The starting design was a nanobody set against a type 11 methyltransferase from Desulfovibrionaceae. Every structure and binding effect described here was computed, so however plausible they seem, they are predictions and not measurements.

Target sequence: MSIPLSKESIRRAFERARNTYAEAAQVQDRAALRCAEHVPTGEYPAILEIGAGGGVLTRHIAERCTHSRYVAVDISPGMLAQVSRDGLTNPEFVAADGEYLCFPQESFELLVSSSTMQWYRSPEVSIHDNLRLLRHGGRFSLSIFVEGTYAEFAEASAASGFGSMLPMRPAQDFVEILQDASPMVLESEIVTHVVHYPTVADMLRAHRATGATATPGAKQPSRQAYQRFIDYYEGNHRAPEGIRSTVFILHLWGRR

Starting nanobody: QVQLVESGGGLVQAGGSLRLSCAASGFTFSISRMAWYRQAPGKEREWVAAILMRSGRTRYADSVKGRFTISRDNAKNTVYLQMNSLKPEDTAVYYCNVQALNPLFNTKTYWGQGTQVTVSA

With residues numbered sequentially along each chain, the nanobody sat across a target helix, the loop after it and the following strand. On the helix, the binder's Ser32, Arg33, Leu52 and Gln99 gathered around Gln179, while Arg57 and Arg59 of CDR2 formed salt bridges with Asp180. The framework residues Trp47 and Tyr37 met the target's loop at Ser182 and Pro183. CDR3 ran along the strand, where Phe105 and Thr107 made backbone hydrogen bonds, and Phe105 also rested against the target's Ala171, Gln172 and Ile190.

## Mutant 1: Thr107Glu

Thr107, in CDR3, lay against the target's Glu187 and hydrogen-bonded to Ser188 through both backbone and side chain. Predicted binding after Thr107Glu was much weaker, and the nanobody could not be placed reliably. Glutamate probably brought a charge that was hard to accommodate so close to the paired backbones, with the acidic Glu187 nearby.

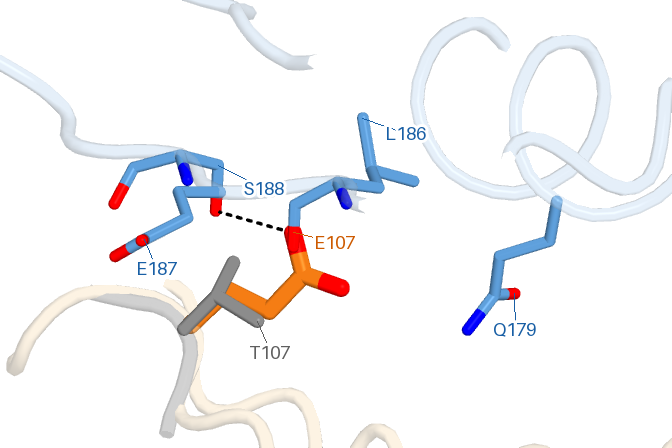
Thr107Glu beside the target's Leu186, Glu187 and Ser188, with the old side chain in gray, the new one in orange and target residues in blue. Dashes in these pictures mark polar contacts in a single prediction; a bond that most other predictions lack is treated as absent in the text.

## Mutant 2: Ser55Glu + Thr107Asp

Ser55, in CDR2, had no persistent contact with the target, whereas Thr107 held the strand at Glu187 and Ser188. Once both substitutions were made, the modelled interaction was severely undermined, and no dependable pose emerged. Their effects could not be separated, although a carboxylate at 107 may again have been enough to upset the pairing.

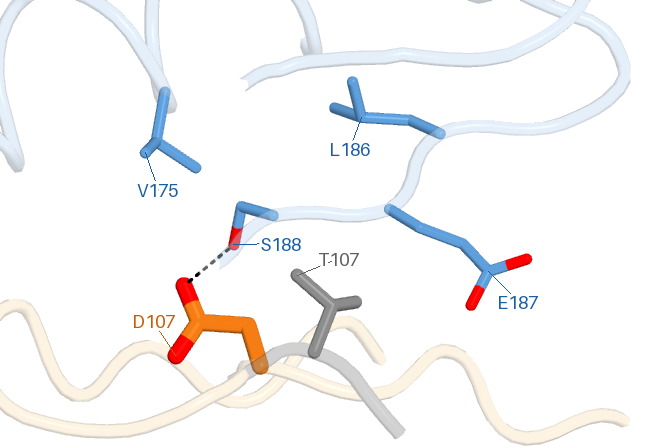
Thr107Asp with the target's Val175, Leu186, Glu187 and Ser188.

## Mutant 3: Arg33Gly + Gln99Gly

Arg33 of CDR1 leaned on the target's Gln179, and Gln99 of CDR3 hydrogen-bonded to it. The pair gave a far worse predicted binder, with no convincing position on the target. Removing these side chains presumably left Gln179 poorly enclosed and loosened the loops, but neither substitution could be blamed individually.

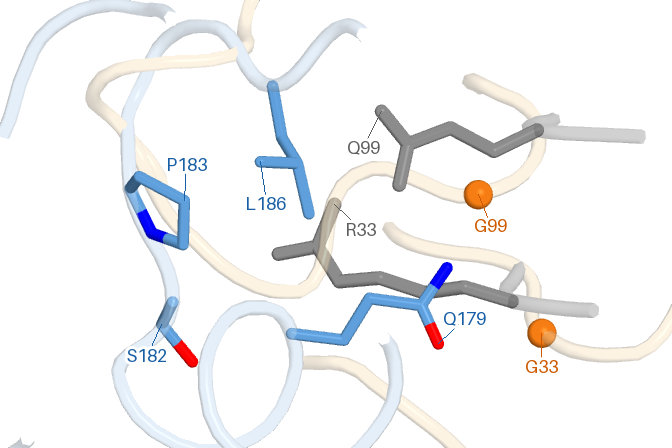
Arg33Gly + Gln99Gly laid onto the parent's pose, near the target's Gln179, Ser182, Pro183 and Leu186.

## Mutant 4: Thr107Lys

Here the threonine that met the target's Glu187 and Ser188 became a lysine. Given Thr107Lys, expected binding was greatly diminished, and the pose was uncertain. A positive charge might have seemed a good match for Glu187, but charges of both signs had now fared badly. That suggested a partly buried position, where any charged group would pay for shedding its water.

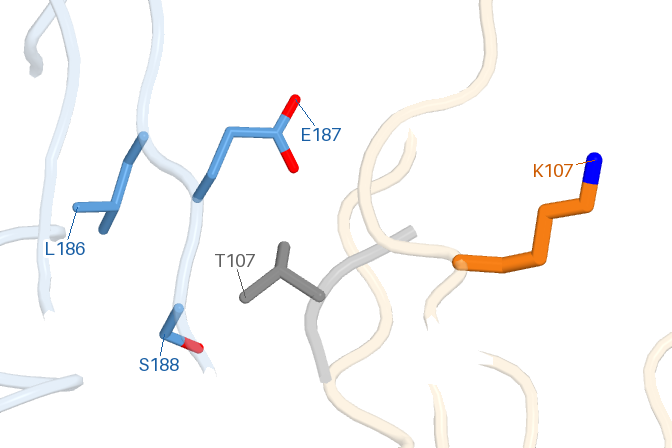
Thr107Lys laid onto the parent's pose, beside the target's Leu186, Glu187 and Ser188.

## Mutant 5: Thr109His

Thr109, toward the end of CDR3, only grazed the target's Leu186 and Glu187. With histidine there, predicted affinity fell below that of the parent sequence, and no reliable complex was obtained. Such light contacts did not explain the loss, though trading a β-branched residue for a ring may have disturbed the base of the loop.

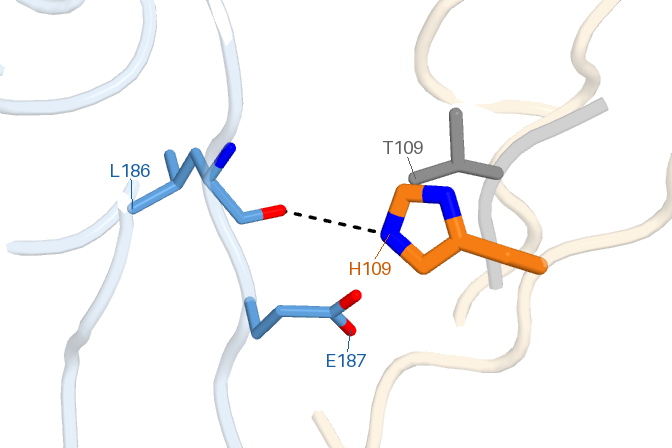
Thr109His next to the target's Leu186 and Glu187.

## Mutant 6: Gln99Trp

The binder's Gln99 made a hydrogen bond with Gln179 on the target helix. Modelled binding after Gln99Trp was weaker, and the nanobody had no well-defined placement. An indole is much bulkier than an amide and probably could not reproduce that bond in the space available.

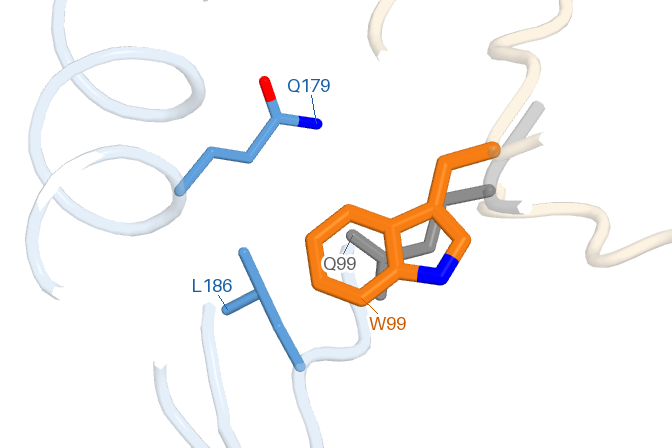
Gln99Trp with the target's Gln179 and Leu186.

## Mutant 7: Ser55Lys

Ser55 of CDR2, which had no lasting partner on the target, was replaced by lysine. Once this was done, the predicted interaction was strengthened. Lys55 reached the target's Glu176, lying against it and forming a salt bridge. The gain probably came from engaging this helix residue at the rim of the interface, where a charge can stay partly solvated. This mutant became the parent sequence.

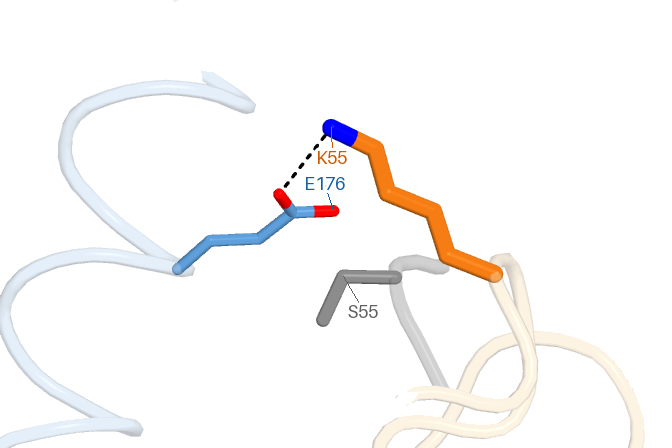
Ser55Lys and the target's Glu176.

## Mutant 8: Thr107Ile

In the new parent sequence, Thr107 touched the target's Glu187 and Ser188, with backbone and side-chain hydrogen bonds to the serine. Thr107Ile made a better predicted binder. Isoleucine gave up the hydroxyl's bond but kept the backbone pairing, and its contacts extended to the target's Val175 and Leu186. Elsewhere, the binder's Gln99 regained its hydrogen bond to Gln179, while Trp47 lost one to Ser182.

Isoleucine is β-branched like threonine, which suits an extended backbone, and it apparently filled a hydrophobic patch between helix and strand. Such a patch would also account for the trouble with charged residues. The substitution was carried forward alongside Lys55.

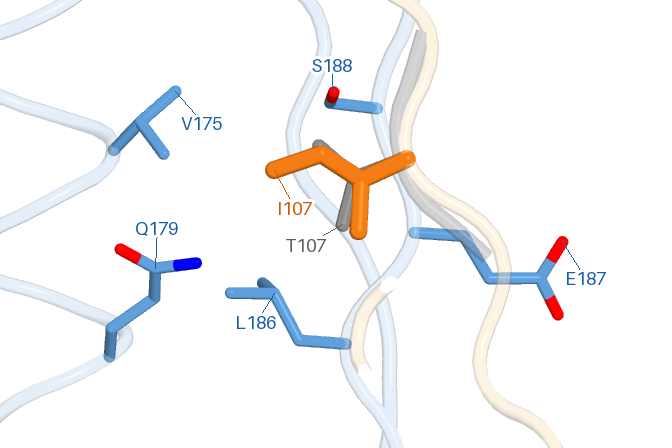
Thr107Ile among the target's Val175, Gln179, Leu186, Glu187 and Ser188.

## Mutant 9: Arg33Lys + Arg59Ile

Arg33 now lay against the target's Gln179 and hydrogen-bonded to its backbone and to Ser182, while Arg59 formed a salt bridge with Asp180. Given these substitutions, expected binding was diminished. Lys33 reproduced the arginine's contacts, but Ile59 could only touch Asp180, with no charge to offer. The binder's Gln99 also switched its hydrogen bond from Gln179 to the backbone of Pro183. The missing salt bridge was the likeliest cause, though the pair did not isolate it.

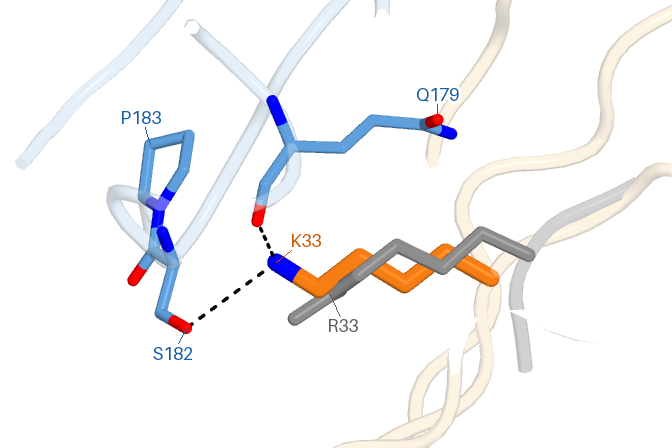
Arg33Lys with the target's Gln179, Ser182 and Pro183.

## Mutant 10: Gln99Pro

Gln99 hydrogen-bonded to the target's Gln179 and also rested on Leu186. With proline in its place, predicted affinity dropped far below that of the parent sequence, and no trustworthy pose remained. Proline lacks both the side-chain amide and the backbone NH, so it probably removed the contact and distorted the start of CDR3 as well.

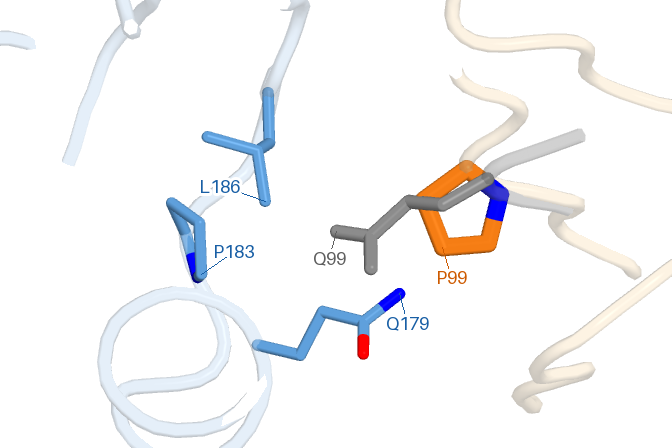
Gln99Pro laid onto the parent's pose, near the target's Gln179, Pro183 and Leu186.

## Mutant 11: Asn106Gly

Asn106, between Phe105 and Ile107 in CDR3, just brushed the target's Ser188 and Glu189. Computed binding after Asn106Gly was weaker. Glycine made similarly faint contacts, now including Ile190, but neighbouring Phe105 lost its hold on Ala171 and Gln172 and its backbone hydrogen bond to Ser188. New contacts from the binder's Leu101 to Gln172 and Arg57 to Asp180 evidently did not compensate. A more flexible backbone may have let the phenylalanine slip.

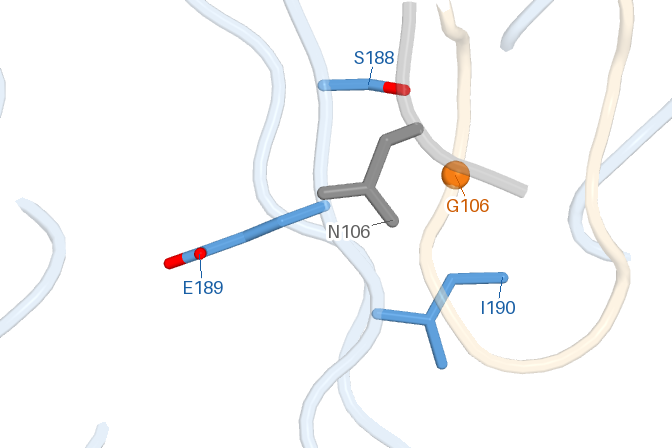
Asn106Gly alongside the target's Ser188, Glu189 and Ile190.

## Mutant 12: Phe105Ile + Ile107Phe

Phe105 sat against the target's Ala171, Gln172 and Ile190, and Ile107 covered Val175 and the strand from Leu186 to Ser188. Once the two were swapped, the predicted interaction was badly undermined, with no reliable placement. The composition was unchanged, so shape seemed to matter beyond hydrophobicity. Isoleucine may have underfilled the space at 105, phenylalanine may have crowded 107, or both.

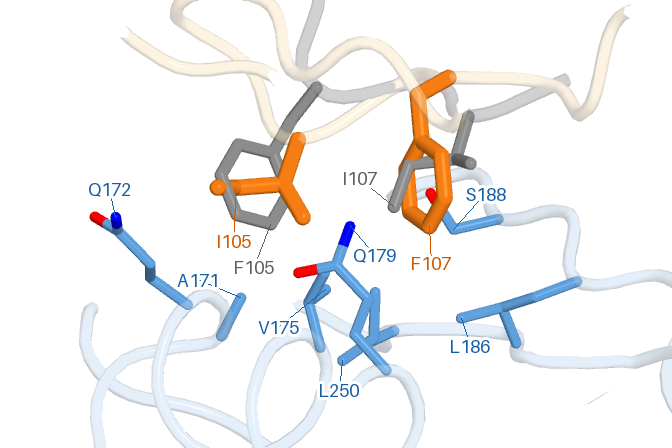
Phe105Ile + Ile107Phe among the target's Ala171, Gln172, Val175, Leu186 and Ser188.

## Mutant 13: Arg57Tyr

Arg57 of CDR2 formed a salt bridge with the target's Asp180. Arg57Tyr produced a much worse predicted binder. The tyrosine found no consistent contact with the target, and its neutral ring could not replace the ion pair. Arg59 alone was apparently not enough to secure this end of the helix.

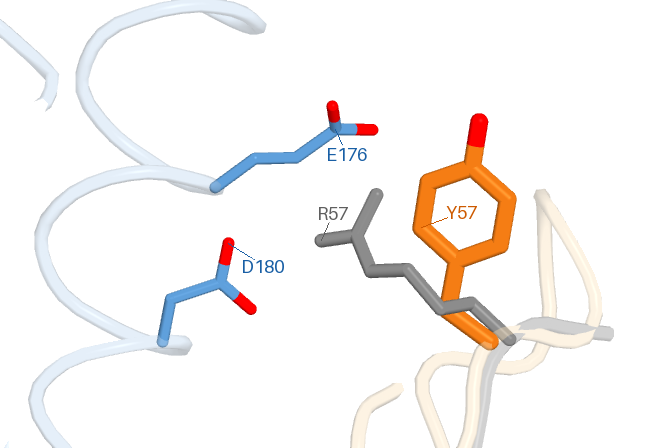
Arg57Tyr near the target's Glu176 and Asp180.

## Mutant 14: Lys55Asn + Asn106Thr

Lys55 made the salt bridge to the target's Glu176, and Asn106 lightly touched Ser188 and Glu189. Given this pair, expected binding was greatly improved. Asn55 only skimmed Glu176, and Thr106 touched the strand as lightly as asparagine had. The binder's Trp47 recovered its hydrogen bond to Ser182, while Ile107 lost contact with Glu187.

These contacts did not explain so large a gain. Threonine may have steadied the extended CDR3 backbone, and asparagine may have suited the CDR2 turn, but neither was tested alone. The lysine's salt bridge was evidently dispensable in this combination, and both substitutions passed into the parent sequence.

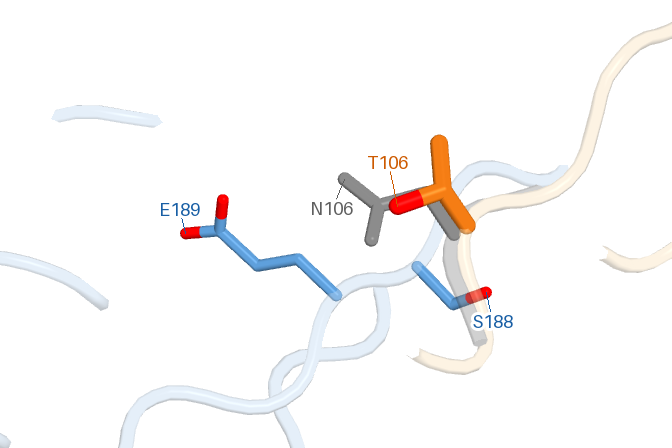
Asn106Thr beside the target's Ser188 and Glu189.

## Mutant 15: Arg33Gly

Arg33 lay against the target's Gln179 and Ser182, hydrogen-bonding to the former's backbone and to the serine. With glycine there, predicted affinity was far lower than for the parent sequence, and the pose became unreliable. This time the substitution stood alone, suggesting that a long polar side chain was needed to cover the junction of helix and loop.

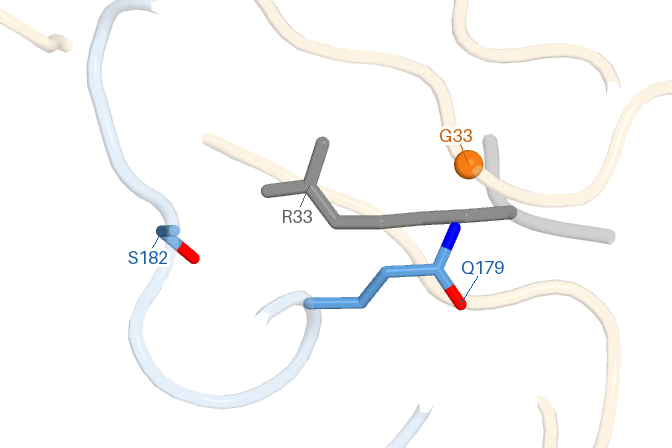
Arg33Gly with the target's Gln179 and Ser182.

## The final design and the target's preferences

The best design was mutant 14, which differed from the start by Ser55Asn + Asn106Thr + Thr107Ile. It was predicted to bind far better than the starting nanobody, through a confidently modelled interface.

Final nanobody: QVQLVESGGGLVQAGGSLRLSCAASGFTFSISRMAWYRQAPGKEREWVAAILMRNGRTRYADSVKGRFTISRDNAKNTVYLQMNSLKPEDTAVYYCNVQALNPLFTIKTYWGQGTQVTVSA

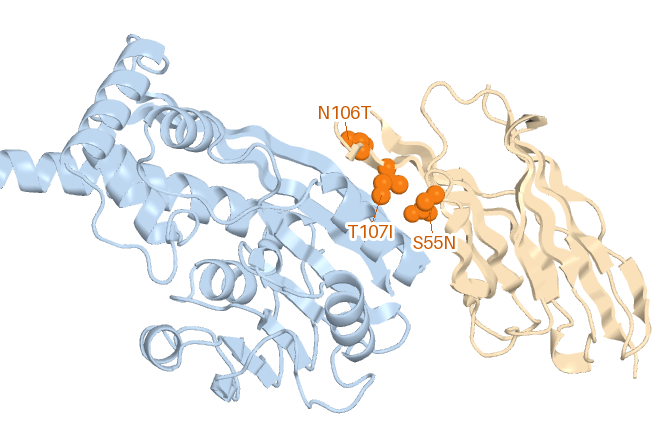
The whole final complex, with the target in pale blue, the binder in pale orange and the side chains that differ from the start as orange spheres.

Along the target helix, the predictions favored polar and basic partners. Gln179 was held by the binder's Ser32, Arg33 and Gln99, and Asp180 by Arg57 and Arg59. Glu176 still had a salt bridge in the final design, supplied by Arg54. The framework's Trp47 met the target's Ser182, while Tyr37 and Arg45 lay against Met184.

Along the strand, they favored backbone hydrogen bonds combined with well-fitted hydrophobic side chains: an aromatic ring at binder position 105 against Ala171, Gln172 and Ile190, and isoleucine at 107 against Leu186 and Ser188. Asn55 and Thr106 were favored as a pair.

They argued against charge at binder position 107, exchanging the residues at 105 and 107, glycine at 33 or 106, tryptophan or proline at 99, histidine at 109, and giving up the arginines that faced the target's Asp180.